Substitutions in a minibinder against a bacterial DUF2442 domain-containing protein

The target, a bacterial DUF2442 domain-containing protein or possibly one domain of it: MTISERLTDERVSDVRCTDDTLTVDLMDGRTISVPLAWFPRLATGTPAQRANWQPCAGGLGIHWPDLDEDLSTAGLLAGNPVPRAA

The starting minibinder, 91 residues long: NLNRSGPVMLVASRVQRTEDYTISLWLFLDDDNYFLIGYWIRDKKTGEWYDGIELDMYVENLADYSDADKQAILDDARVAALRKYGFPVVR

Computed backbone of the complex, before any changes:
Amino acid sequence: MTISERLTDERVSDVRCTDDTLTVDLMDGRTISVPLAWFPRLATGTPAQRANWQPCAGGLGIHWPDLDEDLSTAGLLAGNPVPRAA
Amino acid sequence: NLNRSGPVMLVASRVQRTEDYTISLWLFLDDDNYFLIGYWIRDKKTGEWYDGIELDMYVENLADYSDADKQAILDDARVAALRKYGFPVVR
């Protein structure tokens, strides 16, 4: 194994939502869970609307067409955003 | 040319929502120090969508790029992507 060799793959493989948690699986086997409230467009949707997602930007993005929301996997890995009041 | 499986860092993002479309853009820095630009466009009249990820340029030092510089890069990419798929460019 070379020290500089990269073994990661940040493309989305799956997305799941509960009423309070967004969970995203990556192609390299990592799983990220964040509060759903961080993303008001997702939080105000129905379970069916949140379940209706698709990969975009080569798998580095996630889009919800019913909610007109996009997230990046790199953004989720960075641990942002901080929730803000309108 | 879009089989980028290595790690990327999100450097900037932008979204524009008009009555005709939504376009989202991401500026990433890859592990070879190139900017990559991801985008997604949804046509609100037809429901069709388009996306892409494109290699931009080598970045010697990310600290040389201000927030305004990063948004200018994304604005150029926004205009190019909208024109590529025949959408009106709106400010």

The site centres on target strands bearing C56, H63, D68, D70 and S72, bordered by A57 and L60 in a loop and A74 in a helix. The binder faces it with four strands. Every structure and binding outcome here is computed rather than measured. Each step alters the parent, meaning the best design so far.

Step 1. Binder loop residue S5 lies against target D9. What does S5H do?

Result: The score is about the same, and S5 stays. Histidine finds no lasting partner, and binder W49 loses its hydrogen bond to target Q54, so neither original contact seems essential.

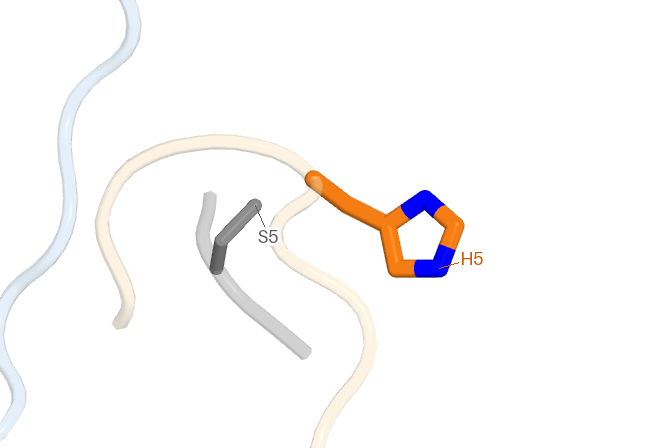
S5H, with the old binder laid onto the new pose, the old side chain gray and the new one orange; target residues, blue in other close-ups, are too distant to draw. The close-ups each come from a single predicted structure, whose polar contacts are dashed; the description keeps to bonds found in a majority of the models.

Step 2. Binder loop residue R4 grazes target R11, while D56 in the binder's fourth strand has no steady partner. How do R4Y and D56H fare together?

Result: The pair is superior by the score and enters the parent. Y4 brushes target R11, G58 and L60, while H56 remains unengaged. Binder S5 gains a backbone hydrogen bond with target E10, and binder L10 eases off target A74. The new bond may help, but neither substitution can be credited alone.

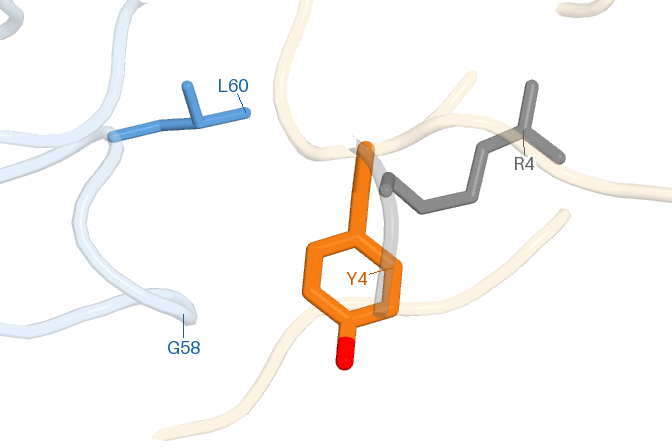
R4Y beside target G58 and L60.

Step 3. Binder Y4 makes those light contacts, and S13 in the first strand hydrogen-bonds to target R84. What follows from Y4W with S13L?

Result: The variant is far inferior by the score and cannot be placed reliably on the target. Losing the serine hydroxyl or adding bulk at either position could be responsible.

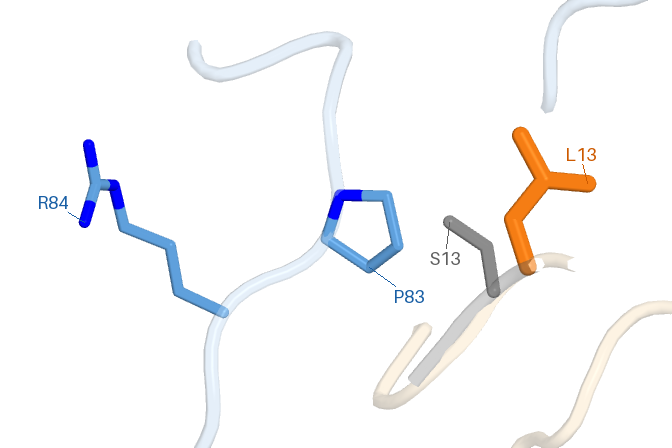
S13L beside target P83 and R84.

Step 4. V15, in the binder's first strand, rests against target R84. How does V15Y compare?

Result: It is predicted to weaken binding greatly, and no dependable complex emerges. The space beside the target's C-terminal tail may be too tight for an aromatic ring.

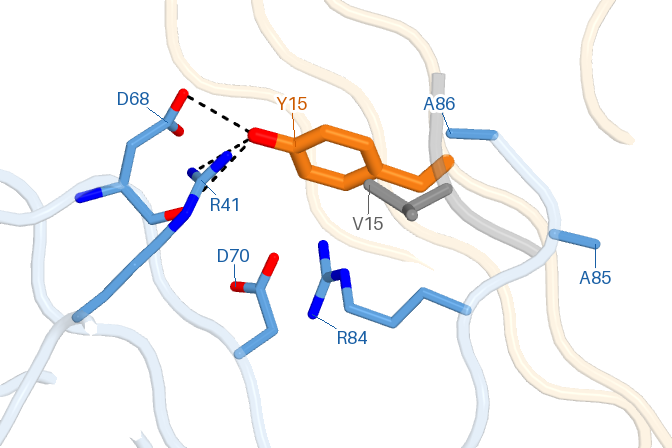
V15Y with target R41, D68, D70 and R84 to A86.

Step 5. Binder V8, in the first strand, has a backbone hydrogen bond to target E10, and W49, in the fourth, leans on target Q54. What do V8R and W49Y do?

Result: Predicted binding is much weaker, and the binder's position becomes uncertain. A long, charged arginine may fit poorly near target L60, though its effect cannot be separated from that of W49Y.

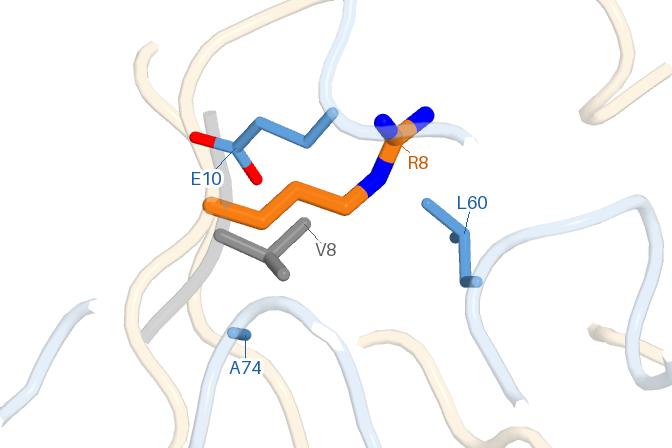
V8R with target E10, L60 and A74.

Step 6. E54, in the binder's fourth strand, makes no consistent target contact. Does E54F matter?

Result: It is far inferior by the score, with no trustworthy docking. The contacts do not explain this; an effect on the binder's own fold is one possibility.

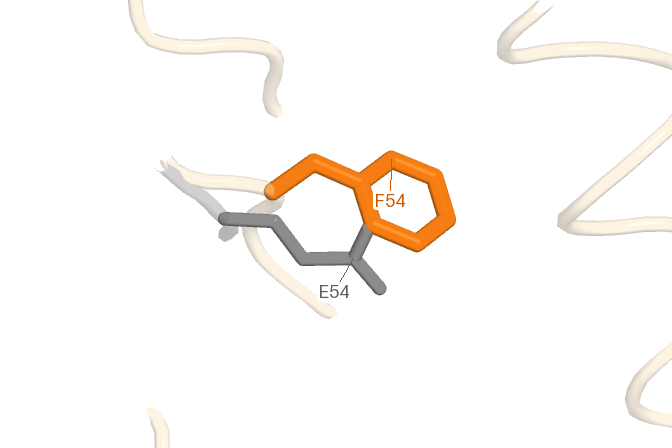
E54F, with no target residue near enough to draw.

Step 7. Binder D51, also in the fourth strand, touches target C56 and hydrogen-bonds to the backbone of target A57. What happens with D51V?

Result: Binding is predicted to weaken sharply, and the complex is no longer modelled with confidence. Valine generally suits strands, but its side chain cannot make the hydrogen bond, a likely reason for the loss.

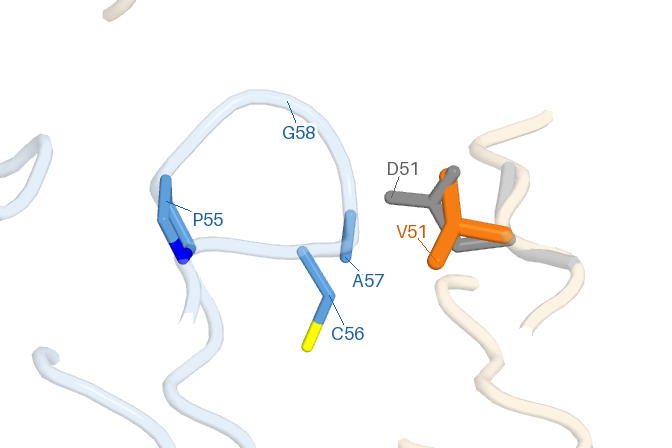
D51V laid onto the parent's pose, with target P55, C56, A57 and G58.

Step 8. Binder L10, in the first strand, skims target S72, A74 and G75, while I53, in the fourth, sits against target A57 and L60. How do L10E and I53L fare?

Result: They are predicted to strengthen binding, and both are carried forward. Binder E10 hydrogen-bonds to target S72, and L53 keeps the isoleucine's partners. Exchanging a loose contact for a hydrogen bond plausibly helps, although leucine may also fit better at 53.

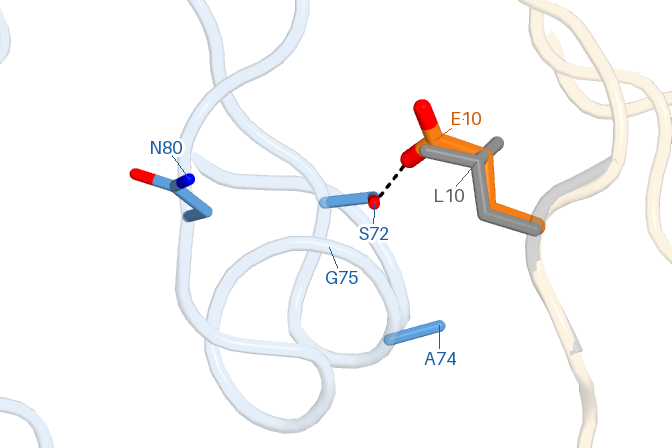
L10E with target S72, A74, G75 and N80.

Step 9. Binder L53 now covers target A57 and L60. What does L53K do?

Result: It is inferior by the score. Lysine holds no steady contact, suggesting that this nonpolar patch prefers a hydrophobic partner such as leucine or isoleucine.

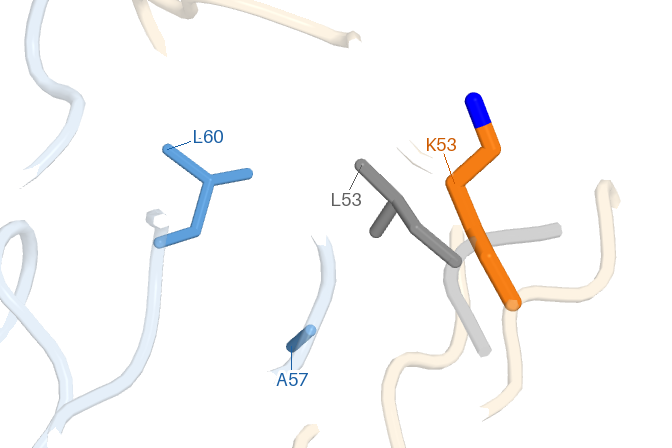
L53K beside target A57 and L60.

Step 10. L25, in the binder's second strand, hydrogen-bonds through its backbone to target R84. What is the effect of L25Y?

Result: Predicted binding weakens. That bond disappears, binder W26 loses target L71, and binder F28 loses target A74. New contacts from binder V8 to target L60 and binder D51 to the backbone of target G58 apparently do not compensate. The larger ring may shift how the whole sheet sits.

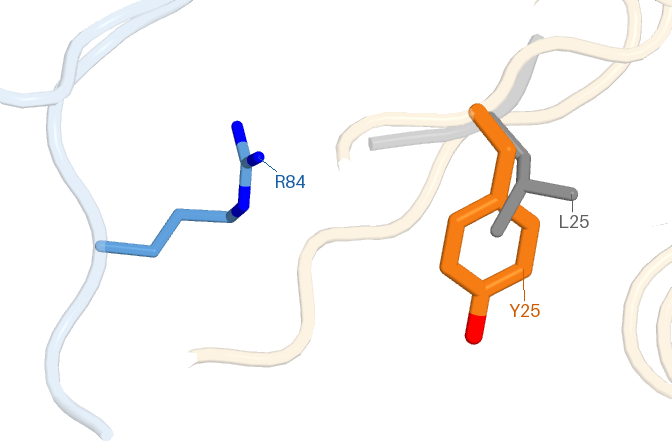
L25Y with target R84.

Step 11. Binder Y4 lightly touches target R11, G58 and L60, and binder L53 lies on target A57 and L60. What comes of Y4F with L53P?

Result: The pair is inferior by the score. F4 settles against target L60, while P53 meets target G58 instead of the leucine's partners. Proline lacks a backbone NH and often distorts strands, making it the likelier cause, though it is not tested alone.

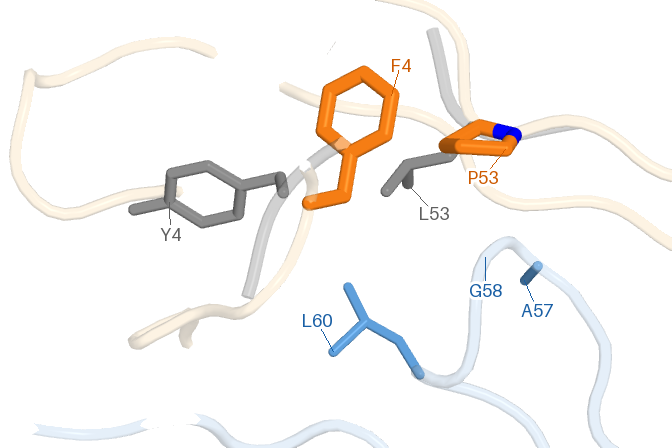
L53P and Y4F with target A57, G58 and L60.

Step 12. Binder D51 still contacts target C56 and bonds to the backbone of target A57. How does D51Y fare?

Result: It is far inferior by the score. Tyrosine only grazes target A57 and G58, although binder V8 gains contact with target L60. As with valine, the loss suggests that a short hydrogen-bond acceptor suits this position.

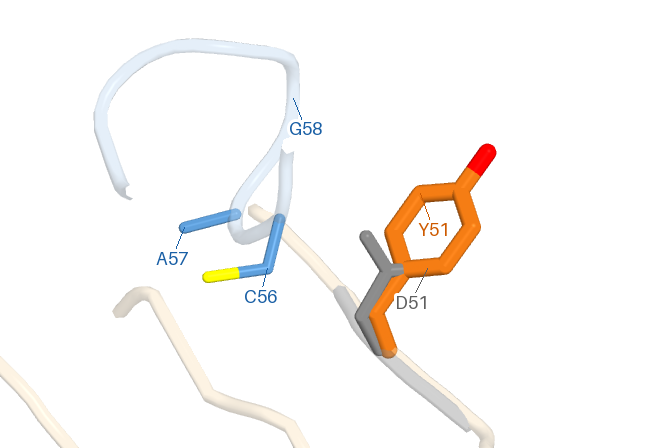
D51Y beside target C56, A57 and G58.

Step 13. W26, in the binder's second strand, spans target C56, A57, D70, L71 and S72, sharing the first two with binder D51. What do W26M and D51M do?

Result: They are predicted to weaken binding greatly, leaving no reliable placement. Methionine probably cannot match the broad tryptophan ring, but the other D51 substitutions suggest that losing the aspartate could be enough.

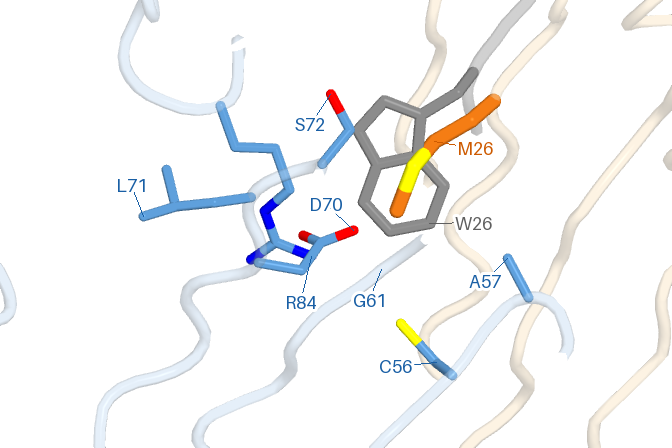
W26M amid target C56, A57, G61, D70, L71, S72 and R84.

Step 14. Binder F28, in the second strand, rests on target L60, S72 and A74, and binder loop residue K44 forms a salt bridge with target D68. What about F28R with K44N?

Result: The variant is far inferior by the score, and its docking is uncertain. Arginine brings charge to a largely nonpolar patch, and neutral asparagine cannot form the salt bridge. Either could account for the drop.

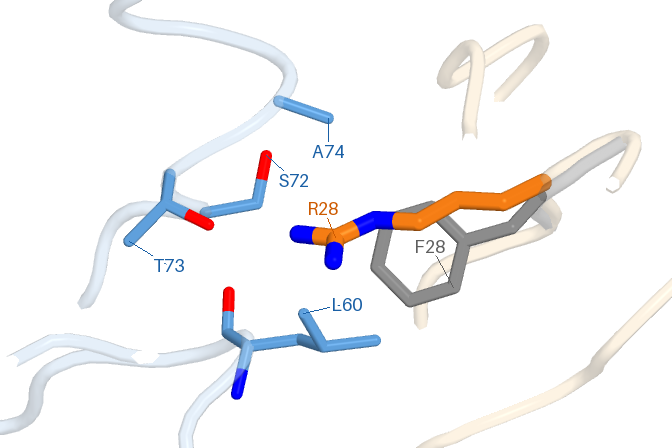
F28R laid onto the parent's pose, with target L60, S72, T73 and A74.

Step 15. W40, in the binder's third strand, presses against target C56 and H63. How does W40V compare?

Result: It is far superior by the score and becomes the parent. V40 keeps both partners and adds target D70, while binder W49 now reaches target C56 and H63. Binder R14 loses a backbone hydrogen bond to target R84. The tryptophan probably crowds this spot, whereas the smaller, strand-friendly valine lets the surfaces settle together.

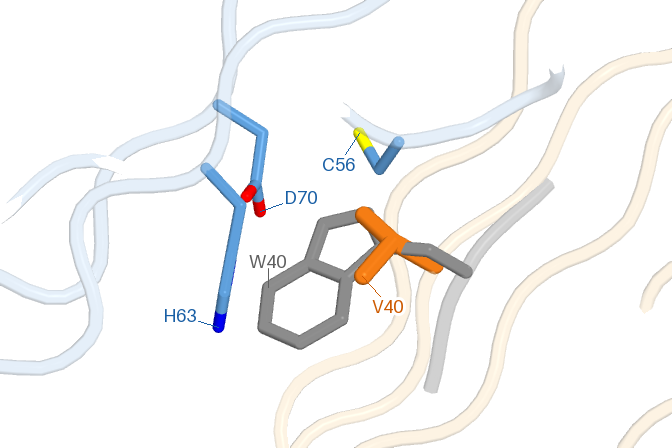
W40V with target C56, H63 and D70.

Step 16. R14, in the binder's first strand, just reaches target R84 and A85. What does R14M do?

Result: Predicted binding is essentially unchanged, and the parent stays. M14 has no stable partner. Binder S13 and V15 lose backbone bonds with target A85, and V15 leaves target R84, while binder V8 and E10 gain contact with target L60 and A74, respectively. These shifts may offset each other.

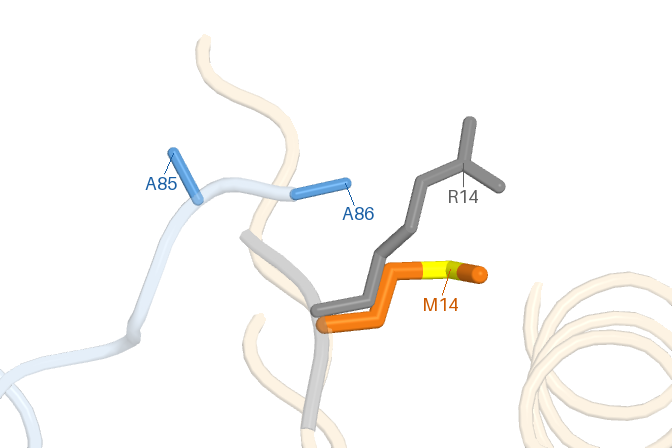
R14M beside target A85 and A86.

Step 17. Binder loop residue P7 brushes target T8 and E10, much as binder R14 brushes target R84 and A85. What follows from P7L with R14F?

Result: The score is about level, so neither is kept. L7 lies against target T8, F14 against target A85 and A86, and binder V8 against target L60. Hydrogen bonds from binder S13 to target A85 and binder S24 to target R84 are lost, perhaps cancelling the added packing.

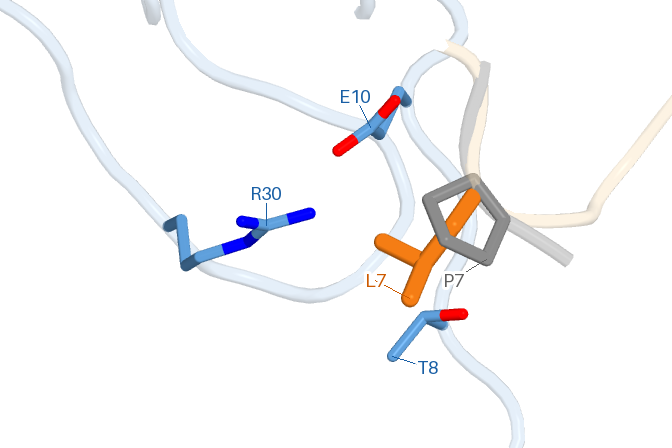
P7L with target T8, E10 and R30.

Step 18. Binder W49 contacts target Q54, C56 and H63, while binder loop residue E60 has no regular partner. How do W49V and E60D fare?

Result: The variant is comparable by the score and does not replace the parent. V49 retains only target H63, and D60 stays unengaged. The wider reach of tryptophan therefore seems dispensable in this setting.

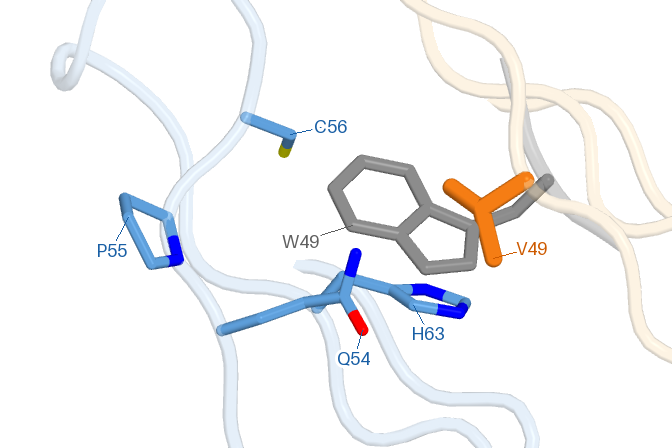
W49V with target Q54, P55, C56 and H63.

The best design overall comes from step 15. It carries R4Y, L10E, W40V, I53L and D56H, is far superior to the start by the score, and has a confidently predicted interface.

Its sequence: NLNYSGPVMEVASRVQRTEDYTISLWLFLDDDNYFLIGYVIRDKKTGEWYDGLELHMYVENLADYSDADKQAILDDARVAALRKYGFPVVR

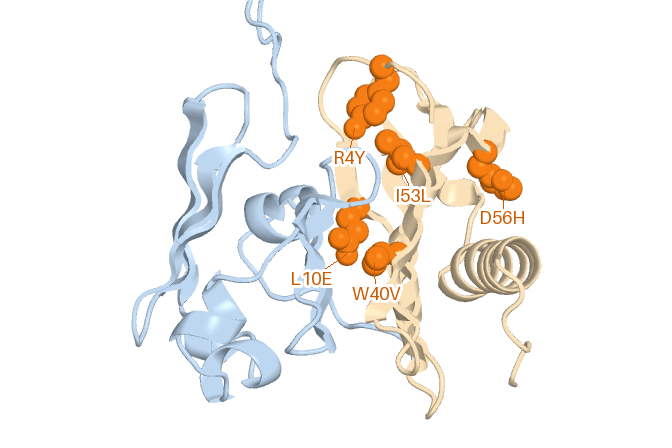
The whole final complex, with the target pale blue, the binder pale orange and side chains that differ from the start as orange spheres.

At the centre of the interface, the predictions favor compact valine over tryptophan at binder position 40, facing target C56, H63 and D70. They favor aspartate at 51, bonded to the backbone of target A57, and a branched hydrophobic residue at 53, over target A57 and L60. The aromatic binder residues W26 and F28 cover the neighboring surface, though neither is varied alone.

Polar contacts surround this centre in the model. Binder R17 and K44 form salt bridges with target D68, and R17 also pairs with target E69. Binder T22, S24 and R42 hydrogen-bond to target D68, D70 and the P65 backbone, respectively, and binder E10 to target S72, although their individual worth is untested. Along the target's tail, the predictions favor keeping the small binder residues S13 and V15, which pair with the backbone of target A85.

Binder positions 5, 7, 14 and 60, and 49 once V40 is present, appear to tolerate the substitutions tried. The predictions disfavor replacing binder D51, putting lysine at 53, or introducing tyrosine at 15 or 25 or phenylalanine at 54. Less certainly, because they come paired with other substitutions, they also disfavor proline at 53, leucine at 13 and arginine at 8 or 28.